# Nanobody swaps against a PIN family protein

The target was a putative toxin-antitoxin system toxin component of the PIN family, from unclassified Candidatus Altiarchaeales.

Target sequence: MKIVVLDTNILISATFWDGNESKLIEKVEEENVVMVTSPEILDEFRRTLAKDRFPLTSEEIDDTVSRMSLLAMIIHPQTKVNVVKDDLEDNKFLECALDAGADFIVSGDRHLLDLKIFKGIKIVKCKKFLEIFGN

Starting nanobody, numbered sequentially along the chain: EVQLVESGGGTVQPGGSLRLSCEVSGTNLGSSLVGWDRQAPGKQRELVATINTRGFSGYADSVKGRFAISRDKDKNTVYLEMNNLKPEDTAVYYCDVFWFDEDNGQLEGSWGQGTQVTVSS

Modelled complex:
């Protein structure tokens, strides 16, 4: 069973759109894919949900974050990395994936995608992940 | 090209009701986050209501219980039912659409030209 880390925009997309990202979350719900995350990633997800374009109450934000947290295995990364120089916030996904022994990071972020592979961890767009996994 | 055309605005007295409509072309409402913003004179644009295909609907605190958003996927049209209107609801109302661009990994958005709602005593 494949272990994946999702970047924040993938989590946002899965929350609000019916597309590839929500299909990936369906595979996590069906226990066909293992999602791992960290408090740092969940905190960024919460902050993004709080932006004005998503007029959610605090209760709705809490419920949304809790739903994603219950789907994931939460780890507390111990390893620090400084690989993505142009966006230091992106290193938390690498730290989570490394400490979790993840097979993939799923992202649309160019800084992460340009790495292609990090310490055996493949970095792919959501559509590519589904093609590899769901055939 | 995504295009949005708002209609249904007008002048009403306090306590009145209006129904705004937004016809969308160039994208599928089922694959979009759609909603309504408004901008009152001298104020910043604010998000009023939103809805997506997953059943999330949200409202600004100032309109909860009075406004209702809905959509008709067959007509590719978004509605805002506005009840118990107050002078502070006076604004230009804009329909918006946001979609996730799978190729760019980014949220994209478009806005209409707006329709005026005036609540005057």
């Amino acid at each position: 069973m494949k272990i994946v880390v999702l970047d924040t925009n993938i989590l946002i997309s899965a929350t609000f759109w019916d597309g590839n990202e929500s299909k990936l979350i369906e595979k996590v719900e069906e226990e066909n894919v293992v999602m791992v995350t960290s408090p740092e990633i969940l905190d960024e997800f919460r902050r993004t949900l709080a932006k004005d374009r998503f007029p959610l109450t605090s209760e709705e934000i809490d419920d949304t974050v809790s739903r994603m947290s219950l789907l994931a295995m939460i780890i507390h990364p111990q390893t620090k990395v400084n690989v993505v120089k142009d966006d230091l916030e992106d290193n938390k996904f690498l730290e989570c994936a490394l400490d979790a022994g993840a097979d993939f990071i799923v992202s649309g972020d160019r800084h992460l995608l340009d790495l292609k592979i990090f310490k055996g961890i493949k970095i792919v767009k959501c559509k590519k992940f589904l093609e590899i996994f769901g055939n | 090209e995504v295009q949005l055309v708002e209609s249904g605005g007008g002048t009403v007295q306090p306590g009145g009701s209006l129904r705004l409509s937004c016809e969308v072309s160039g994208t599928n409402l089922g694959s979009s986050l759609v909603g309504w913003d408004r901008q009152a004179p001298g104020k910043q644009r604010e998000l009023v209501a939103t809805i997506n295909t997953r059943g999330f609907s949200g409202y600004a605190d100032s309109v909860k219980g009075r406004f209702a958003i809905s959509r008709d996927k067959d007509k590719n049209t978004v509605y805002l039912e506005m009840n118990n209107l107050k002078p502070e609801d006076t604004a230009v109302y804009y329909c918006d659409v946001f979609w996730f661009d799978e190729d760019n990994g980014q949220l994209e958005g478009s806005w209409g030209q707006g329709t005026q709602v005036t609540v005057s005593s």

All structures and binding effects were computed, and experiments would be needed to confirm them.

## The CDR2 and CDR3 loops

The first trial, D103R/G105N, was computed to be unfavorable against the starting design, which served as the baseline. Binder Asp103 had hydrogen-bonded through its backbone to target Lys125, while Gly105 grazed target Asn9 and Gly108. The variant could not be placed reliably, leaving the roles of charge reversal and added bulk unresolved.

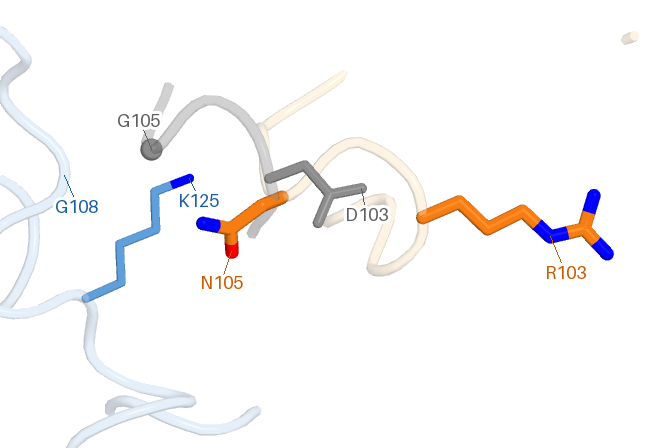
D103R/G105N is overlaid on the earlier pose near target Gly108 and Lys125, with old side chains gray, new ones orange and target residues blue. Each close-up shows one of several predicted models, with close polar atoms joined by dashes; a bond that most other predictions lack is treated as absent in the text.

Y59F was predicted to be neutral and was not kept. Neither ring at this CDR2 position touched the target consistently, which may explain why the hydroxyl was dispensable. New contacts elsewhere, from binder Arg54 to target Thr15 and binder Phe98 to target Phe54, brought no net benefit.

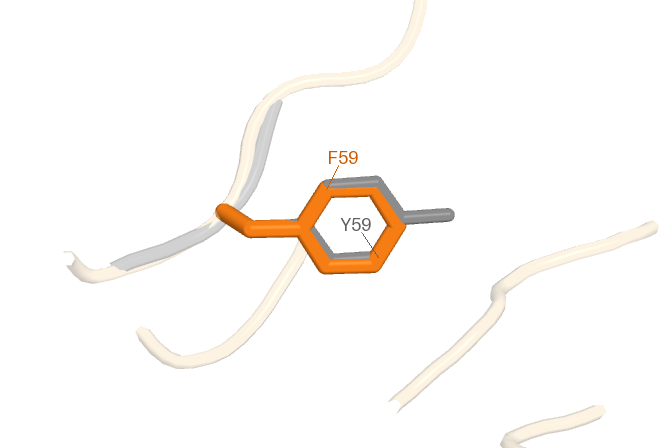
Y59F is shown with the old binder overlaid on the new pose and no target residue close enough to draw.

## Around target Trp17 and Asn20

S32T/R54G/F56I gave an unfavorable prediction. Binder Ser32 had brushed target Trp17, binder Arg54 had skimmed target Ala14 through Trp17 and Ser22, and binder Phe56 had lacked a steady partner. These marginal contacts did not explain the result, and the variant's placement was uncertain.

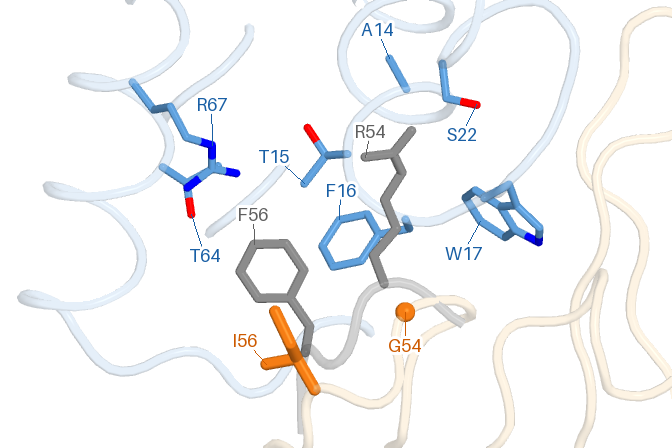
R54G/F56I is overlaid on the earlier pose near target Ala14, Thr15, Phe16, Trp17 and Ser22.

S31K/E102H was computed to be unfavorable. Binder Ser31 had lightly touched target Trp17, while Glu102 lay against target Asn20, close to the like charge of Glu21. Removing that repulsion might have seemed helpful, but the pair yielded no dependable complex, and neither swap could be blamed alone.

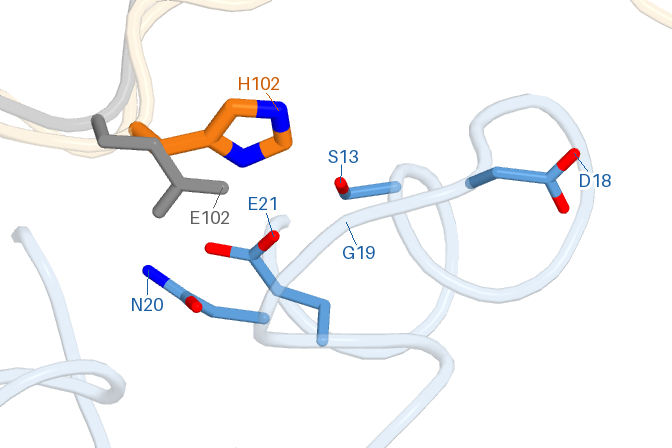
E102H is shown with target Ser13, Asp18, Gly19, Asn20 and Glu21.

For L107N, the computed effect was unfavorable. The CDR3 leucine had rested against target Trp17, and the variant had no well-defined binding mode. A polar amide was probably a poor substitute for a hydrophobic side chain beside the indole ring.

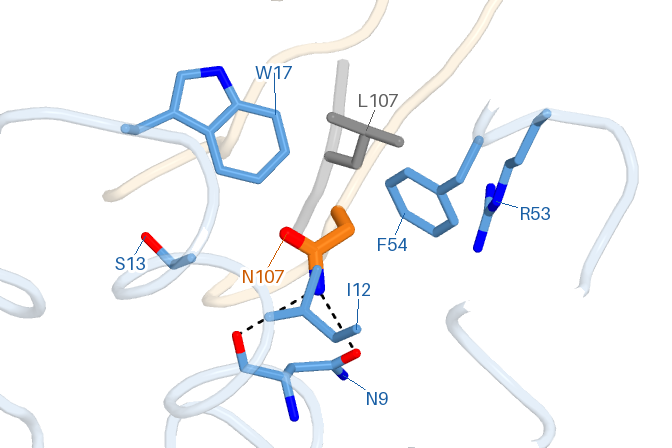
L107N is shown with target Asn9, Ile12, Ser13 and Trp17.

T53G/G58A/D103G was predicted to be unfavorable. Binder Thr53 had grazed target Trp17 and Asp18, Gly58 had grazed target Pro55, and the Asp103 backbone had bonded to target Lys125. The new glycines may have loosened the loops, although the modelled complex was too uncertain to tell.

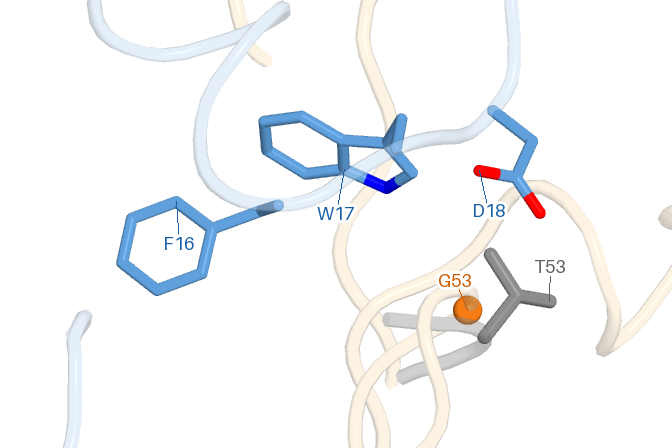
T53G is shown with target Phe16, Trp17 and Asp18.

## Between target Trp17 and Arg53

The S32F/L33Y trial was computed to be neutral, so the starting design remained the baseline. Binder Tyr33 kept the leucine's contacts with target Trp17 and Phe54 and also reached Phe16 and Pro55, whereas binder Phe32 only skimmed Trp17. CDR3 gained packing too, but the broader contact did not improve predicted binding.

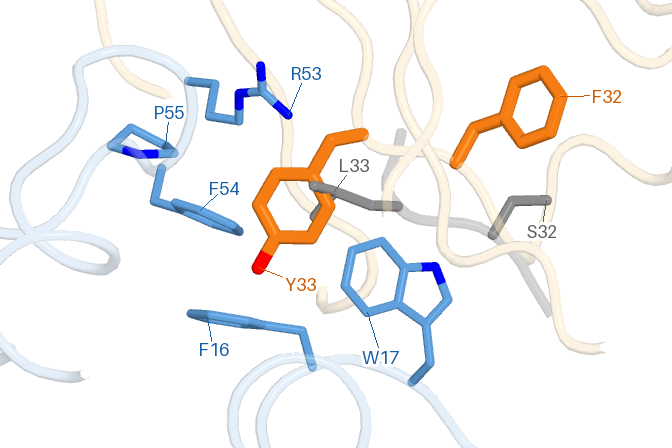
S32F/L33Y is shown with target Phe16, Trp17, Arg53, Phe54 and Pro55.

F98V was computed to be favorable and became the baseline. Valine retained this CDR3 position's packing against target Arg53 but lost its backbone hydrogen bond to target Trp17. Binder Leu33 now also reached Arg53, suggesting that the smaller side chain let the arginine settle closer to CDR1.

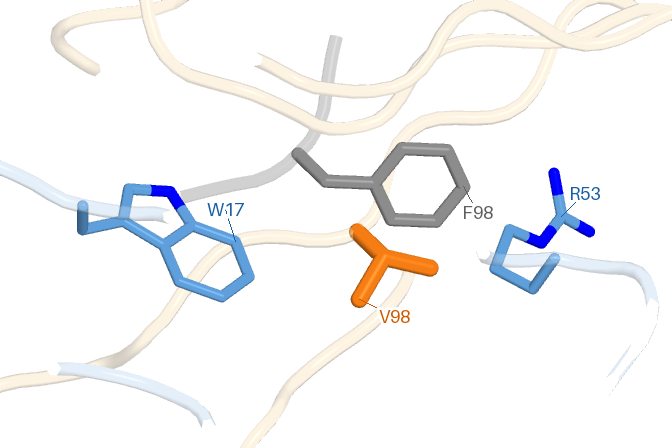
F98V is shown with target Trp17 and Arg53.

L33I had a favorable predicted effect and was carried forward. Both isomers lay against target Trp17, Arg53 and Phe54, so the contacts alone did not explain the gain. Isoleucine branches nearer the backbone and may have fitted this largely aromatic surface more snugly.

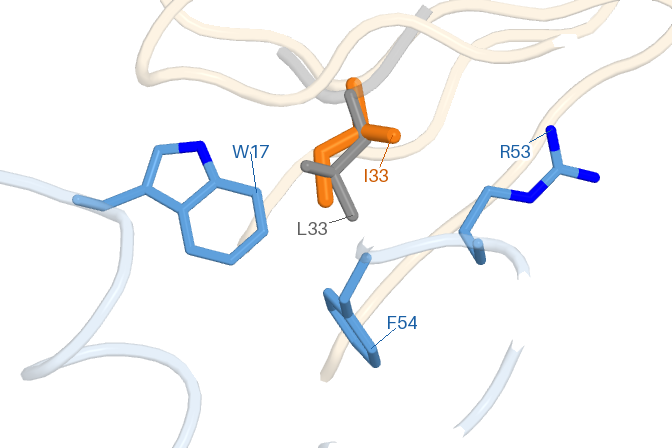
L33I is shown with target Trp17, Arg53 and Phe54.

V34W/G35E/D103Q was computed to be unfavorable and was dropped. Binder Glu35 formed a salt bridge with target Arg53, but binder Asp96 lost its own, so the new acid apparently displaced an existing partner. Binder Trp34 found no steady contact, Leu107 lost target Ile12, and Gln103 preserved the backbone bond to target Lys125.

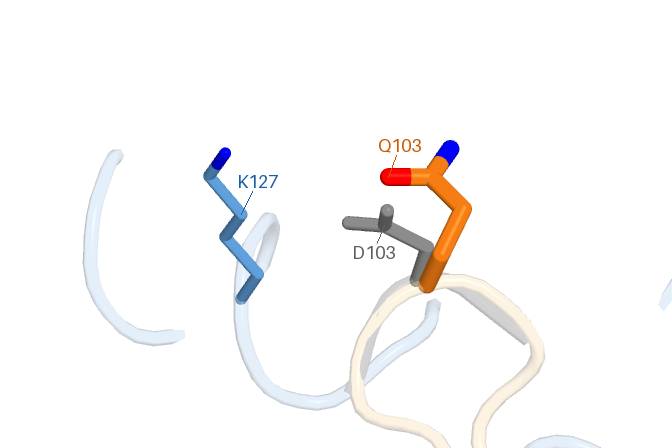
D103Q is shown with target Lys127.

## Target Pro55 and the interface rim

The prediction for N52D/N104S was favorable, and both swaps joined the baseline. Binder Asp52 stayed against target Pro55 but lacked the hydrogen bond that Asn52 had been making to the backbone of target Phe54. Binder position 104 still only brushed target Gly108 and Lys125. These contacts offered no clear reason for the gain.

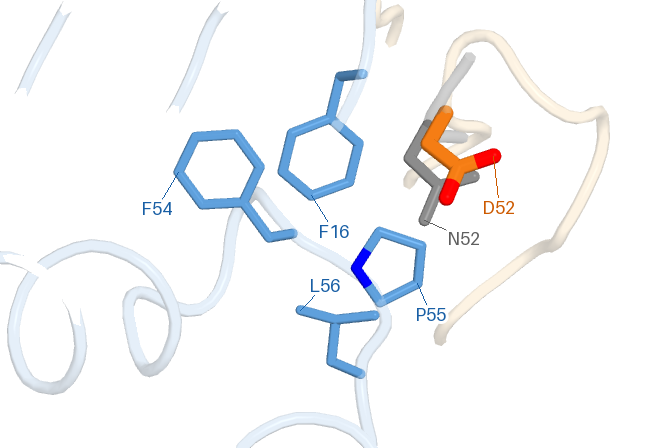
N52D is shown with target Phe16, Phe54, Pro55 and Leu56.

L29V/S32L/S57T was computed to be favorable and was retained. Binder position 29 had no steady partner before or after, position 32 gave up a faint contact with target Trp17, and position 57 remained at the edge of target Pro55. Binder Thr53 also stopped packing against target Phe16. The benefit may have been indirect, through loop shape, and could not be assigned to one swap.

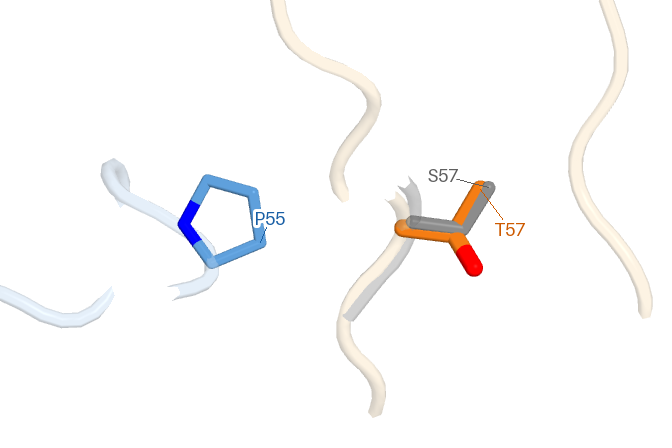
S57T is shown with target Pro55.

## Target Phe16, Trp17 and Asp109

S31Y made essentially no computed difference and was left out. The binder's backbone hydrogen bond to target Trp17 persisted, and the new ring added packing against that tryptophan. The useful contact here seemed to come from the main chain.

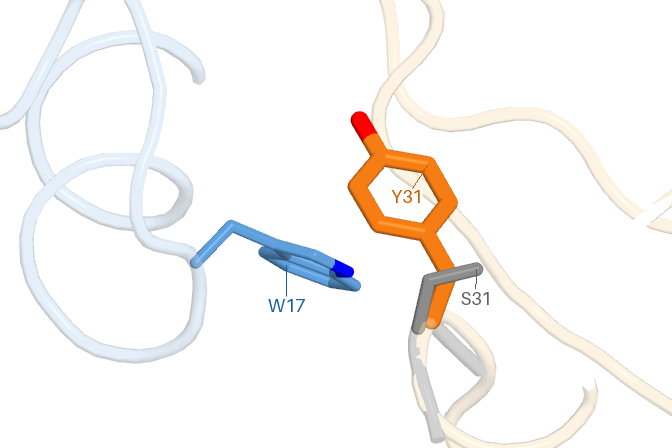
S31Y is shown with target Trp17.

D52R/Q106E was computed to be strongly unfavorable. Binder Glu106 kept the glutamine's hydrogen bond to target Asn9, but lost its bond and packing with target Gly108 and brought a negative charge near target Asp109. Binder Arg52 touched target Phe16 as well as Pro55, and binder Arg54 gained a salt bridge to target Asp18, while binder Thr50 lost packing against target Arg53. Repulsion was a plausible cause, although neither swap was tested alone.

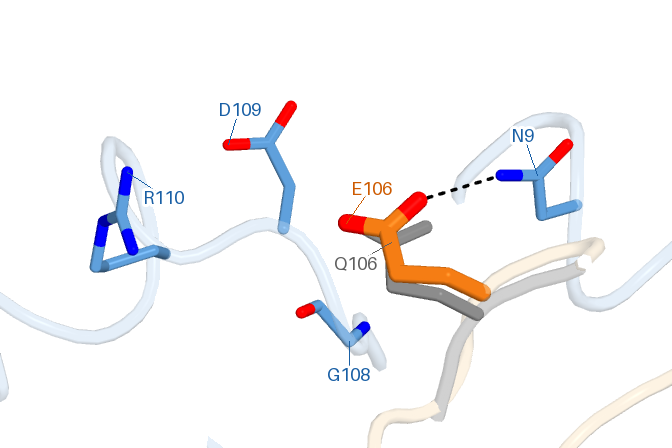
Q106E is shown with target Asn9, Gly108, Asp109 and Arg110.

I33F had a large unfavorable predicted effect. The ring kept the isoleucine's contacts with target Phe16, Trp17 and Phe54 but exchanged Arg53 for Pro55, and binder Thr50 lost its hydrogen bond to the Arg53 backbone. Disturbing that arginine probably mattered: tyrosine had been tolerated here alongside S32F, before position 33 had any Arg53 contact to lose.

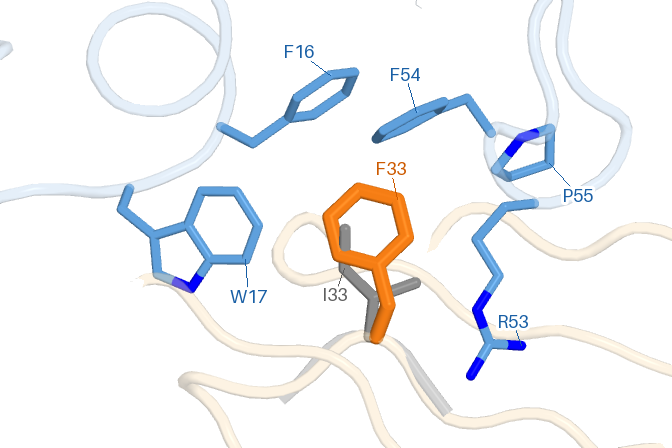
I33F is shown with target Phe16, Trp17, Arg53, Phe54 and Pro55.

## The whole interface

The best design carried L29V/S32L/L33I/N52D/S57T/F98V/N104S. It was computed to be far more favorable than the start, with a confidently modelled interface.

Final sequence: EVQLVESGGGTVQPGGSLRLSCEVSGTNVGSLIVGWDRQAPGKQRELVATIDTRGFTGYADSVKGRFAISRDKDKNTVYLEMNNLKPEDTAVYYCDVVWFDEDSGQLEGSWGQGTQVTVSS

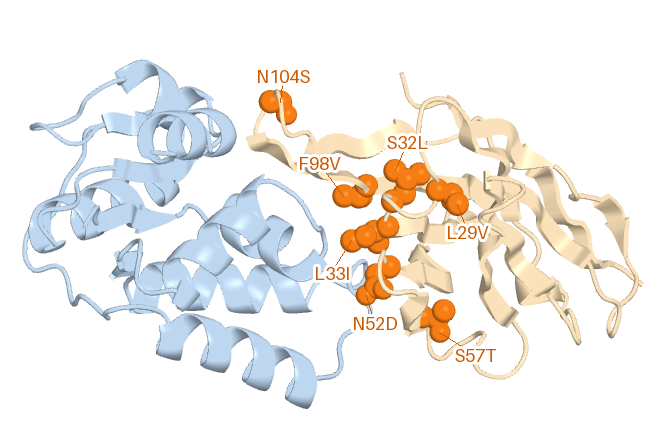
The final complex shows the target in pale blue and the binder in pale orange, with changed side chains as orange spheres.

The predictions favored a binder fitted around target Arg53 and the aromatic Phe16, Trp17 and Phe54. The clearest preferences were for aliphatic binder side chains: isoleucine at 33, a compact valine at 98 and leucine at 107. In the model, binder Asp96 supplied an acid for target Arg53, Thr50 bonded to that arginine's backbone, and the Phe100 ring covered target Trp17, although none of these was varied. Neutral, polar Gln106 suited the site beside target Asn9 and Gly108.

The predictions argued against phenylalanine at binder positions 33 and 98 and a polar amide at 107. Less certainly, because the swaps came in groups, they discouraged an extra acid at 35, an acid at 106 near target Asp109, and replacing Asp103. Added contacts alone did not reliably improve predicted binding, and preserving the arrangement around target Arg53 appeared to matter more.